# Side-chain swaps in an antibody Fv against a nucleoside 2-deoxyribosyltransferase

The target was nucleoside 2-deoxyribosyltransferase from Candidatus Cryosericum septentrionale.

Target sequence: MRCIYLAHAVTNAASGYEDMRVAIRTAVPDAKCIEPEGRLLPEIIAETAFDGIKACDVLVADISEYSIGVGVEIGYAFGLGKQIVLIAKETAKDEISPFLRGIAPDILFYSSVGDLSRQLARALRRDNFP

Starting Fv, numbered sequentially along each chain: VH: QVQLQQSGAELVRPGTSVKISCKASGYTFTKRDIGWVKQRPGHGLEWIGDIYPGNDFTNYNEKFKGKATLTADTSSSTAYMQLSSLTSEDSAVYFCATINPALDYWGQGTTLTVSS VL: DIQMTQSSSSFSVSLGDRTTITCKASEDLYNDLAWFQQKPGNAPRLLISGASKLFTGVPSRFSGSGSGKDYTLSITSLQTEDVATYYCQQYLALPWTFGGGTKLEIK

In silico complex, binder last:
Amino acid sequence: MRCIYLAHAVTNAASGYEDMRVAIRTAVPDAKCIEPEGRLLPEIIAETAFDGIKACDVLVADISEYSIGVGVEIGYAFGLGKQIVLIAKETAKDEISPFLRGIAPDILFYSSVGDLSRQLARALRRDNFP
Amino acid sequence: QVQLQQSGAELVRPGTSVKISCKASGYTFTKRDIGWVKQRPGHGLEWIGDIYPGNDFTNYNEKFKGKATLTADTSSSTAYMQLSSLTSEDSAVYFCATINPALDYWGQGTTLTVSS
Amino acid sequence: DIQMTQSSSSFSVSLGDRTTITCKASEDLYNDLAWFQQKPGNAPRLLISGASKLFTGVPSRFSGSGSGKDYTLSITSLQTEDVATYYCQQYLALPWTFGGGTKLEIK
Repeated sequence: MRCIYLAHAVTNAASGYEDMRVAIRTAVPDAKCIEPEGRLLPEIIAETAFDGIKACDVLVADISEYSIGVGVEIGYAFGLGKQIVLIAKETAKDEISPFLRGIAPDILFYSSVGDLSRQLARALRRDNFP
Repeated sequence: QVQLQQSGAELVRPGTSVKISCKASGYTFTKRDIGWVKQRPGHGLEWIGDIYPGNDFTNYNEKFKGKATLTADTSSSTAYMQLSSLTSEDSAVYFCATINPALDYWGQGTTLTVSS
Repeated sequence: DIQMTQSSSSFSVSLGDRTTITCKASEDLYNDLAWFQQKPGNAPRLLISGASKLFTGVPSRFSGSGSGKDYTLSITSLQTEDVATYYCQQYLALPWTFGGGTKLEIK
């Protein structure tokens, strides 16, 4: 059973986060998802995220919107040697940091929930556990 | 311009197999999924499956598992669908189409007739 | 499987009129809904994707609307070449499924 940590920006991303959740559930229906929690104290937020990342097999991060928090989560997963899958809306294609392209060069750009699900299935089902 | 050219009509006997081709041009063949659709009078349109030629990843409609086999040949930019153990229920028009993200460009269709 | 229902199997409408064709899904589609036009002897032709995005080369008298489970194709200023069967299709989840089709006829 794959364990997937879902990283996304919390600002104005409620509908985008739903898209991400639906796409992952469709692509890998038996996966366990570790999702960002609601409101936590600042000193607990990072510790909780880091514990979730340690526990996951793969981090899937939506980088459509700029987020320092998501960047930190990606960096931590990279340092731990976790599999990293970066996703972004097609409309965000020109805003992606070259640094993130170096971490995960095959960014999944998507135009719909179903399109994202198809790309995630190819990325996650072909990859065995690290 | 994206174009899909399908092989010609087939008249075959029950119990045999047939392989329908779909030759692609006007785009990078390995970068787009190709889907297959069945159309029978009275049964509407049915999605059979699709293939990503870049790595041969396939999806099948459960109804067509064991009936249809999808392959791709990147050297000729051609996708194939083999239908096995043919019966009269397999008589239909079969279409290939590119996917981005919907079934956007379609082949002309291949009519398959299975008769005794 | 997501069931796609087109409640009318056929319409008769007058040239120049506006008409609508409806499609209902059994589950939310998140706008992963396409509309196709098919004339006898031809392959389906994509008209609309993403519930409302007009495909390249499709006349602007075609439009799509809706969200969730309920979607509509609209044709304004109906022309003779618009006589065809129209299908909706969801591309959110496998297996991909089509509506039963709606045949548009001229009075």

All structures and outcomes here were computed predictions, not measurements.

## Step 1

The swaps were VH Phe57 to Leu and VL Ala93 to Gln. Phe57 had packed against target Ala121 and Arg122, while Ala93 grazed target Thr26. The pair made predicted binding much weaker, and the starting design remained the running best. The variant could not be placed reliably on the target. Leucine may have been a poor substitute for a flat ring lying against an arginine, though Gln93 could also have contributed.

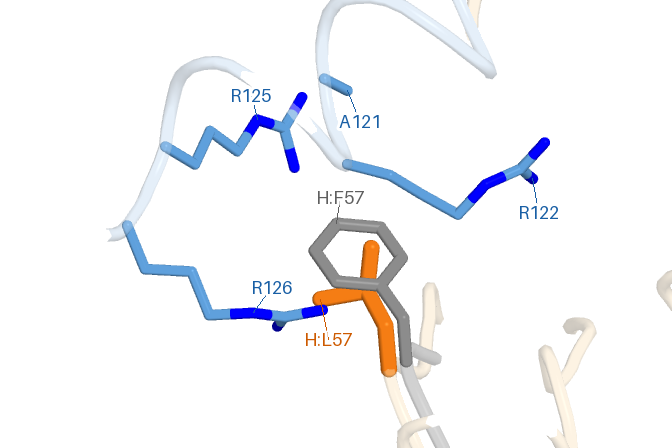
VH Phe57 to Leu with target Ala121, Arg122, Arg125 and Arg126, showing the old side chain in gray, the new in orange and target residues in blue. Dashes in these pictures mark polar contacts in a single prediction; the discussion ignores those that don't recur across predictions.

## Step 2

VH Phe57 to Leu came with VH Asn59 to Asp and VL Asp32 to Glu. Asn59 had brushed target Arg118 and Arg125, and Asp32 had hydrogen-bonded to the backbone of target Gly114. Here the swaps sharply lowered predicted binding and were dropped. Again no dependable complex emerged, which cast suspicion on the shared Leu57 without isolating it.

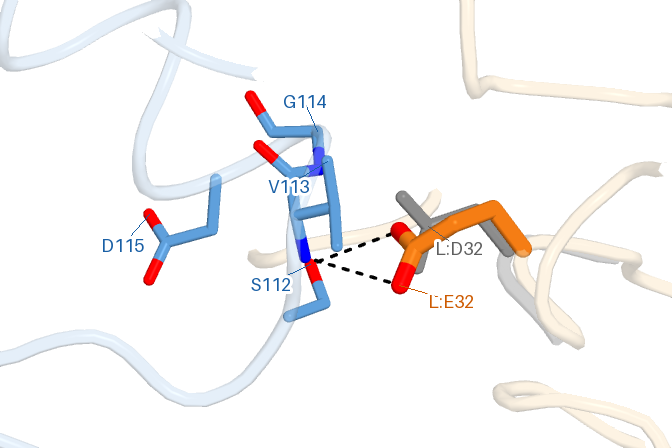
VL Asp32 to Glu with target Ser112, Val113, Gly114 and Asp115.

## Step 3

The swaps were VH Asn55 to Asp and VL Tyr91 to Phe. Asn55 had lightly touched target Arg122, and Tyr91 had skimmed target Ser112 and Gly114. Incorporating both was predicted to boost affinity, giving a new running best. The light contacts persisted, and VH Asp33 stopped packing on target Arg118, so contacts alone did not explain the gain. An extra negative charge near the target's arginines may have helped.

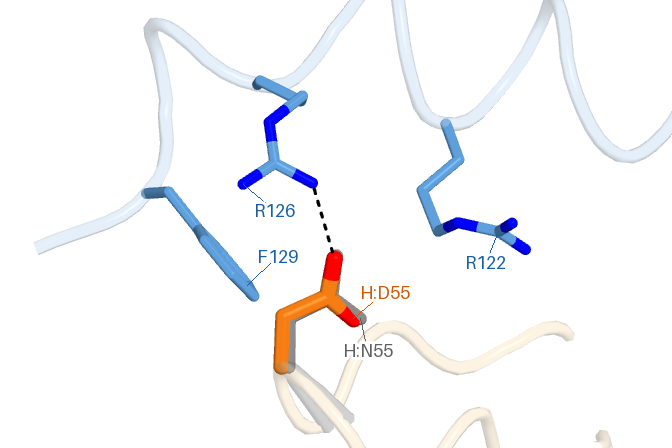
VH Asn55 to Asp with target Arg122, Arg126 and Phe129.

## Step 4

This step combined VH Asp50 to Gly, VH Asp56 to Gly and VL Tyr30 to Pro. Asp50 had formed a salt bridge with target Arg118, while Asp56 had no lasting contact. Tyr30 had hydrogen-bonded to target Glu18 and packed against it, Val22 and Val113.

In silico, the swaps lowered affinity, and none was kept. Neither glycine engaged the target, and Pro30 reached only target Val113, which VL Asp32 now also packed against. VH Ile99 lost its packing on target Arg118. The missing salt bridge and shorter reach of proline were both plausible causes.

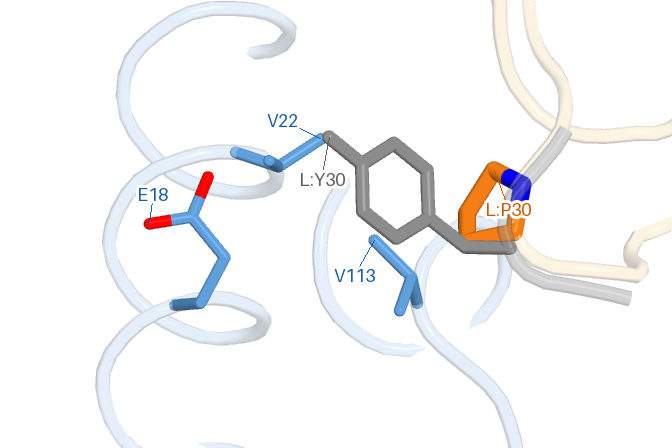
VL Tyr30 to Pro with target Glu18, Val22 and Val113.

## Step 5

In VH, Asp55 went to Trp, Ile99 to Arg and Pro101 to Glu. Asp55 had grazed target Arg122, Ile99 had packed on target Arg118, and Pro101 had brushed target Ser111, Ser112 and Asp115. The variant's predicted affinity came out far behind the running best, which stood. Its position on the target was uncertain. Like charges may have repelled, with Arg99 near target Arg118 and Glu101 near target Asp115.

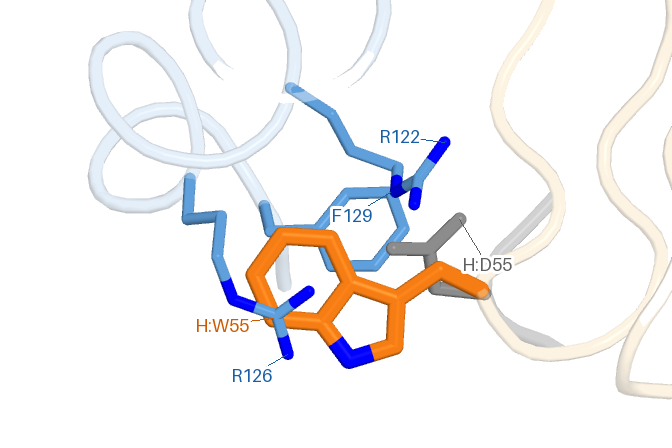
VH Asp55 to Trp, laid onto the earlier design's pose, with target Arg122, Arg126 and Phe129.

## Step 6

In VL, Asp32 went to Ala and Leu92 to Phe. Asp32 had bonded to the target Gly114 backbone, and Leu92 had rested against target Val113. The swaps made modelled binding far weaker and were discarded. No trustworthy arrangement was found. Alanine's side chain could not hydrogen-bond, and phenylalanine may have crowded the valine.

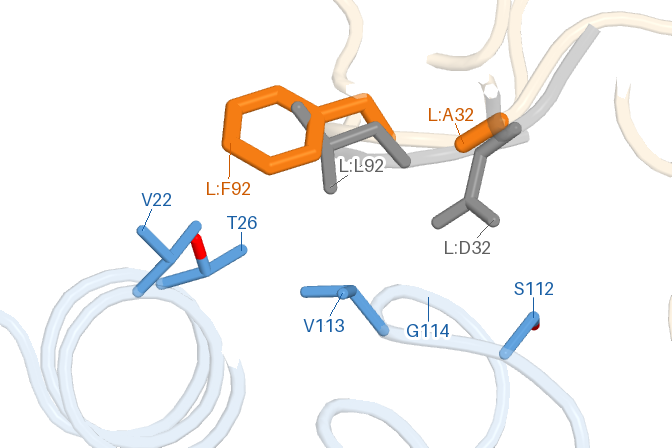
VL Leu92 to Phe and Asp32 to Ala, laid onto the earlier design's pose, with target Val22, Thr26, Ser112, Val113 and Gly114.

## Step 7

The swaps were VH Asn59 to Tyr and VL Phe91 to Met. Asn59 had just reached target Arg118, and Phe91 had skimmed target Ser112 and Gly114. Here predicted binding fell steeply, leaving the running best in place. The complex could not be modelled with confidence, and such faint original contacts offered little explanation.

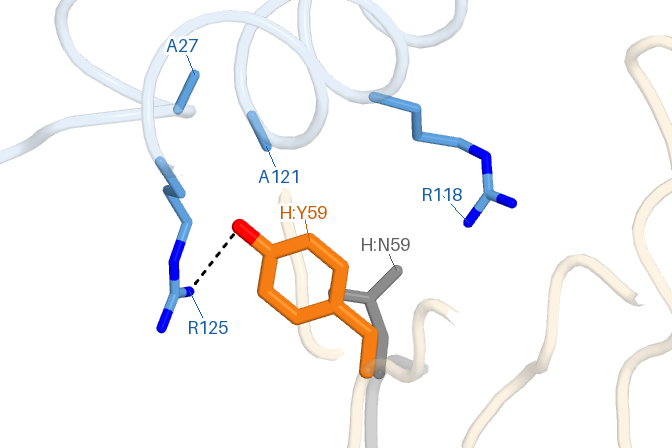
VH Asn59 to Tyr with target Ala27, Arg118, Ala121 and Arg125.

## Step 8

VH Asp50 to Met came with VH Asp55 to Leu and VL Leu92 to Thr. The aspartates had respectively paired with target Arg118 and grazed target Arg122, while Leu92 packed on target Val113. Incorporating these swaps was predicted to reduce affinity greatly, so they were set aside. No clear binding mode remained. Removing acids facing arginines was probably costly, and the smaller, polar threonine may have covered the valine poorly.

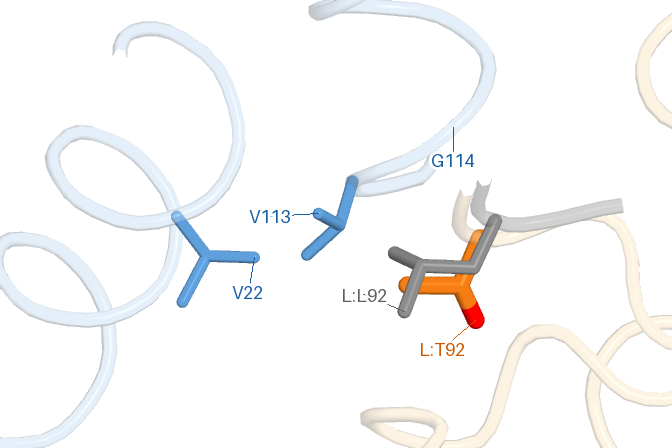
VL Leu92 to Thr with target Val22, Val113 and Gly114.

## Step 9

This step combined VH Asn100 to Thr, VH Ala102 to Pro and VL Tyr30 to Arg. Neither VH residue had held a persistent contact, whereas Tyr30 had hydrogen-bonded to target Glu18 and packed on it, Val22 and Val113.

In silico, the swaps raised affinity, and the variant became the running best. Arg30 kept the packing and exchanged the hydrogen bond for a salt bridge with target Asp19. Thr100 brushed target Asp115, Pro102 stayed clear, and VH Pro101 gained packing on target Arg118. Arginine's long stem and positive tip seemed suited to this greasy, acid-edged patch, though Pro102 might also have stiffened CDR-H3.

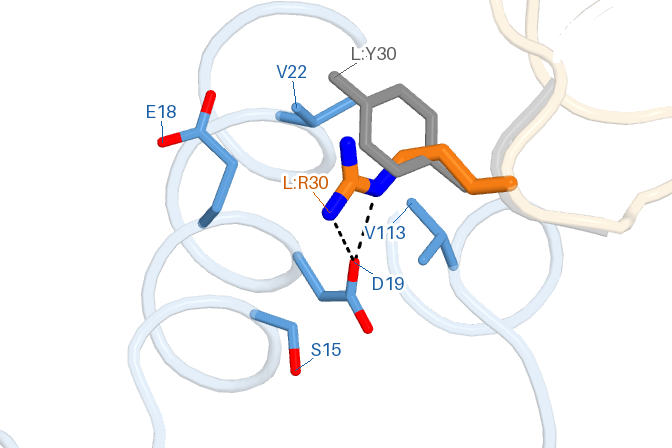
VL Tyr30 to Arg with target Ser15, Glu18, Asp19, Val22 and Val113.

## Step 10

The swaps were VH Asp50 to Gly and VL Asp32 to Arg, at the residues that had engaged target Arg118 and the target Gly114 backbone, respectively. The variant's computed affinity came out far behind the running best, and it was abandoned. Its placement was unreliable. Glycine could form no salt bridge, and arginine was probably a poor replacement for a short hydrogen-bond acceptor.

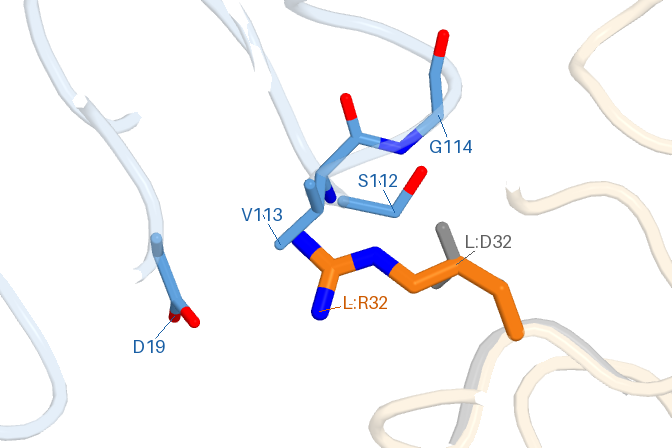
VL Asp32 to Arg, laid onto the earlier design's pose, with target Asp19, Ser112, Val113 and Gly114.

## Step 11

In VL, Arg30 and Phe91 each returned to Tyr. Arg30 had paired with target Asp19 and packed on target Glu18, Val22 and Val113, while Phe91 skimmed target Ser112 and Gly114. The reversions made predicted binding weaker and were not kept.

Tyr30 packed only on target Val22, and Tyr91 retained the faint contacts. In VH, Asp55 lost a salt bridge it had acquired with target Arg125, while Phe57 and Pro101 stopped packing on target Ala121 and Arg118, respectively. This supported a role for Arg30 without separating it from Phe91.

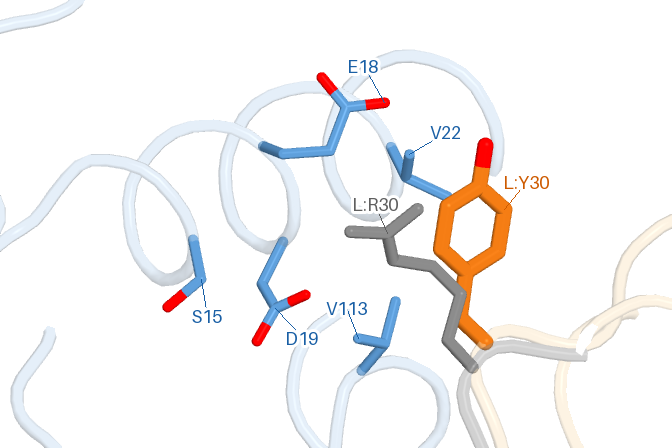
VL Arg30 to Tyr with target Ser15, Glu18, Asp19, Val22 and Val113.

## Step 12

In VL, Pro95 went to Val and Trp96 to Leu. Pro95 had made no regular contact, and Trp96 had packed on target Arg118. Here the pair raised predicted binding and was carried forward.

Val95 stayed off the target and Leu96 only grazed target Arg118. However, VL Leu94 now packed on target Ser117 and made a backbone hydrogen bond with target Arg118. VH Pro101 gained packing on target Gly114, although VH Asp55 lost its bridge to target Arg125. Removing the proline and bulky ring may have let CDR-L3 settle closer.

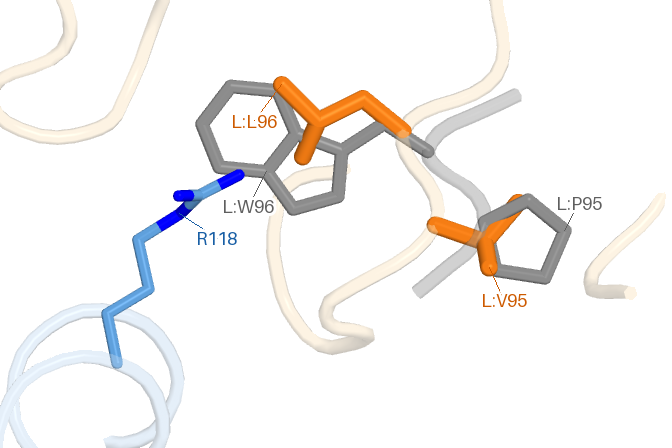
VL Trp96 to Leu and Pro95 to Val with target Arg118.

## Step 13

In VH, Asp55 went to Asn and Ile99 to Phe. Asp55 had brushed target Arg122 and Arg126, and Ile99 had packed on target Arg118. Incorporating the pair was predicted to reduce affinity, so the running best stood. Asn55 grazed only target Arg122. Phe99 still packed on target Arg118, but VH Asp33 lost its salt bridge to that arginine. The larger ring may have disturbed the pairing, and neutralizing Asp55 may have added to the cost.

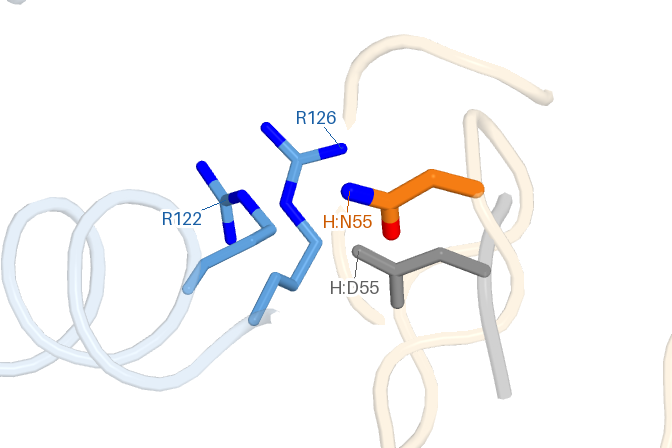
VH Asp55 to Asn with target Arg122 and Arg126.

## Step 14

In VH, Phe57 went to Ile and Pro101 to His. Phe57 had packed on target Ala121, Arg122 and Arg125, and Pro101 on target Gly114, Asp115 and Arg118. In silico, the swaps lowered affinity drastically and were rejected. Ile57 merely brushed target Arg122 and Phe129, and His101 only grazed target Ser111. Losing close packing along this helix was the likely cause.

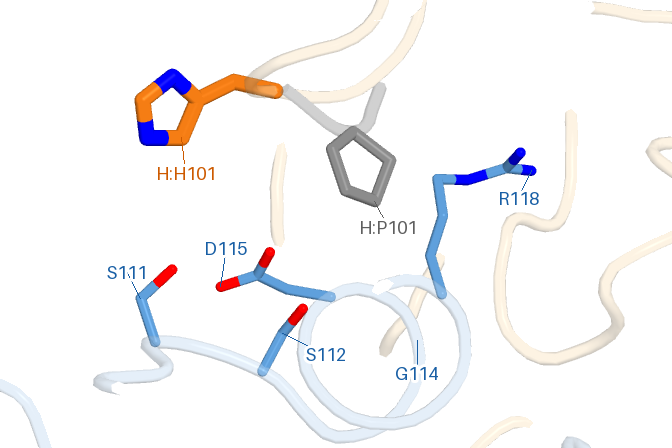
VH Pro101 to His with target Ser111, Ser112, Gly114, Asp115 and Arg118.

## Step 15

In VL, Asp32 went to Asn and Leu94 to Val. Asp32 had bonded to the target Gly114 backbone, while Leu94 packed on target Ser117 and Arg118 and made a backbone hydrogen bond with the latter. The variant's predicted affinity came out far behind the running best, and neither swap was kept. Both new residues preserved these contacts, leaving the drop unexplained. Aspartate's charge or leucine's extra reach may have mattered.

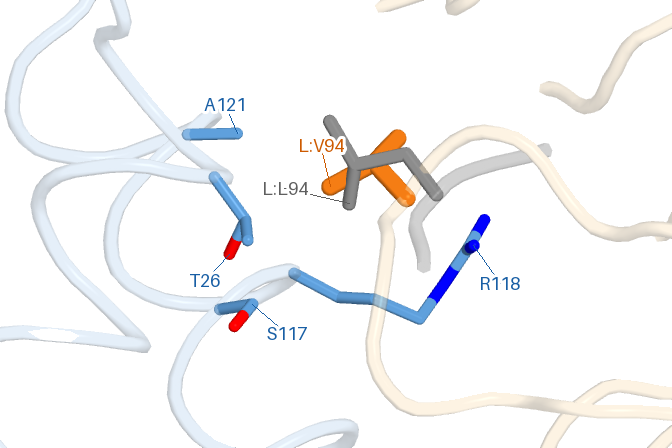
VL Leu94 to Val with target Thr26, Ser117, Arg118 and Ala121.

## The resulting design

The overall best came from step 12, with a confidently modelled interface and predicted binding far stronger than at the start. It carried VH Asp55, Thr100 and Pro102, and VL Arg30, Phe91, Val95 and Leu96.

Final sequence: VH: QVQLQQSGAELVRPGTSVKISCKASGYTFTKRDIGWVKQRPGHGLEWIGDIYPGDDFTNYNEKFKGKATLTADTSSSTAYMQLSSLTSEDSAVYFCATITPPLDYWGQGTTLTVSS VL: DIQMTQSSSSFSVSLGDRTTITCKASEDLRNDLAWFQQKPGNAPRLLISGASKLFTGVPSRFSGSGSGKDYTLSITSLQTEDVATYYCQQFLALVLTFGGGTKLEIK

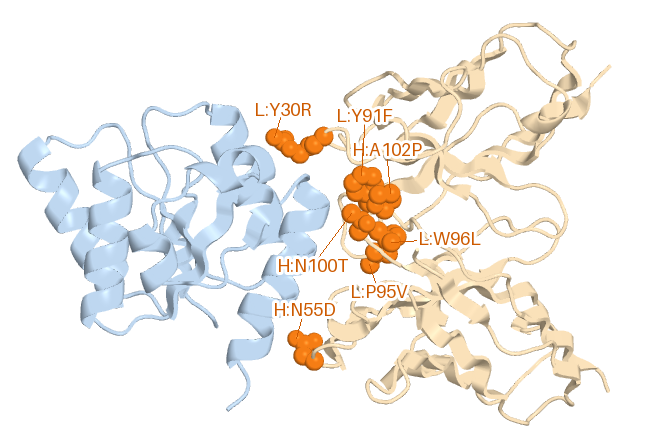
The whole final complex, with the target pale blue, the binder pale orange and side chains that differ from the start as orange spheres.

## What the target wanted

Because swaps always came in groups, preferences at single positions remained inferences. The predictions favored acids facing the target's arginine-rich helix: VH Asp33 paired with target Arg118 and Arg122, VH Asp50 with target Arg118, and VH Asp55 lay nearby. Around these, they favored the aromatic VH Tyr52 and Phe57 against target Arg122, and the nonpolar VH Ile99, VH Pro101 and VL Leu94 against target Arg118.

On the neighboring surface, they favored a long, positive VL Arg30 by target Glu18 and Asp19, a short, acidic VL Asp32 at the target Gly114 backbone, and a hydrophobic VL Leu92 on target Val113. VL Leu96, paired with Val95, was preferred to the original tryptophan and proline.

The predictions argued against removing VH Asp50, replacing the VH Phe57 ring with an aliphatic side chain, putting larger residues at VH 99 or 101, or altering VL Asp32 or Leu92, even conservatively.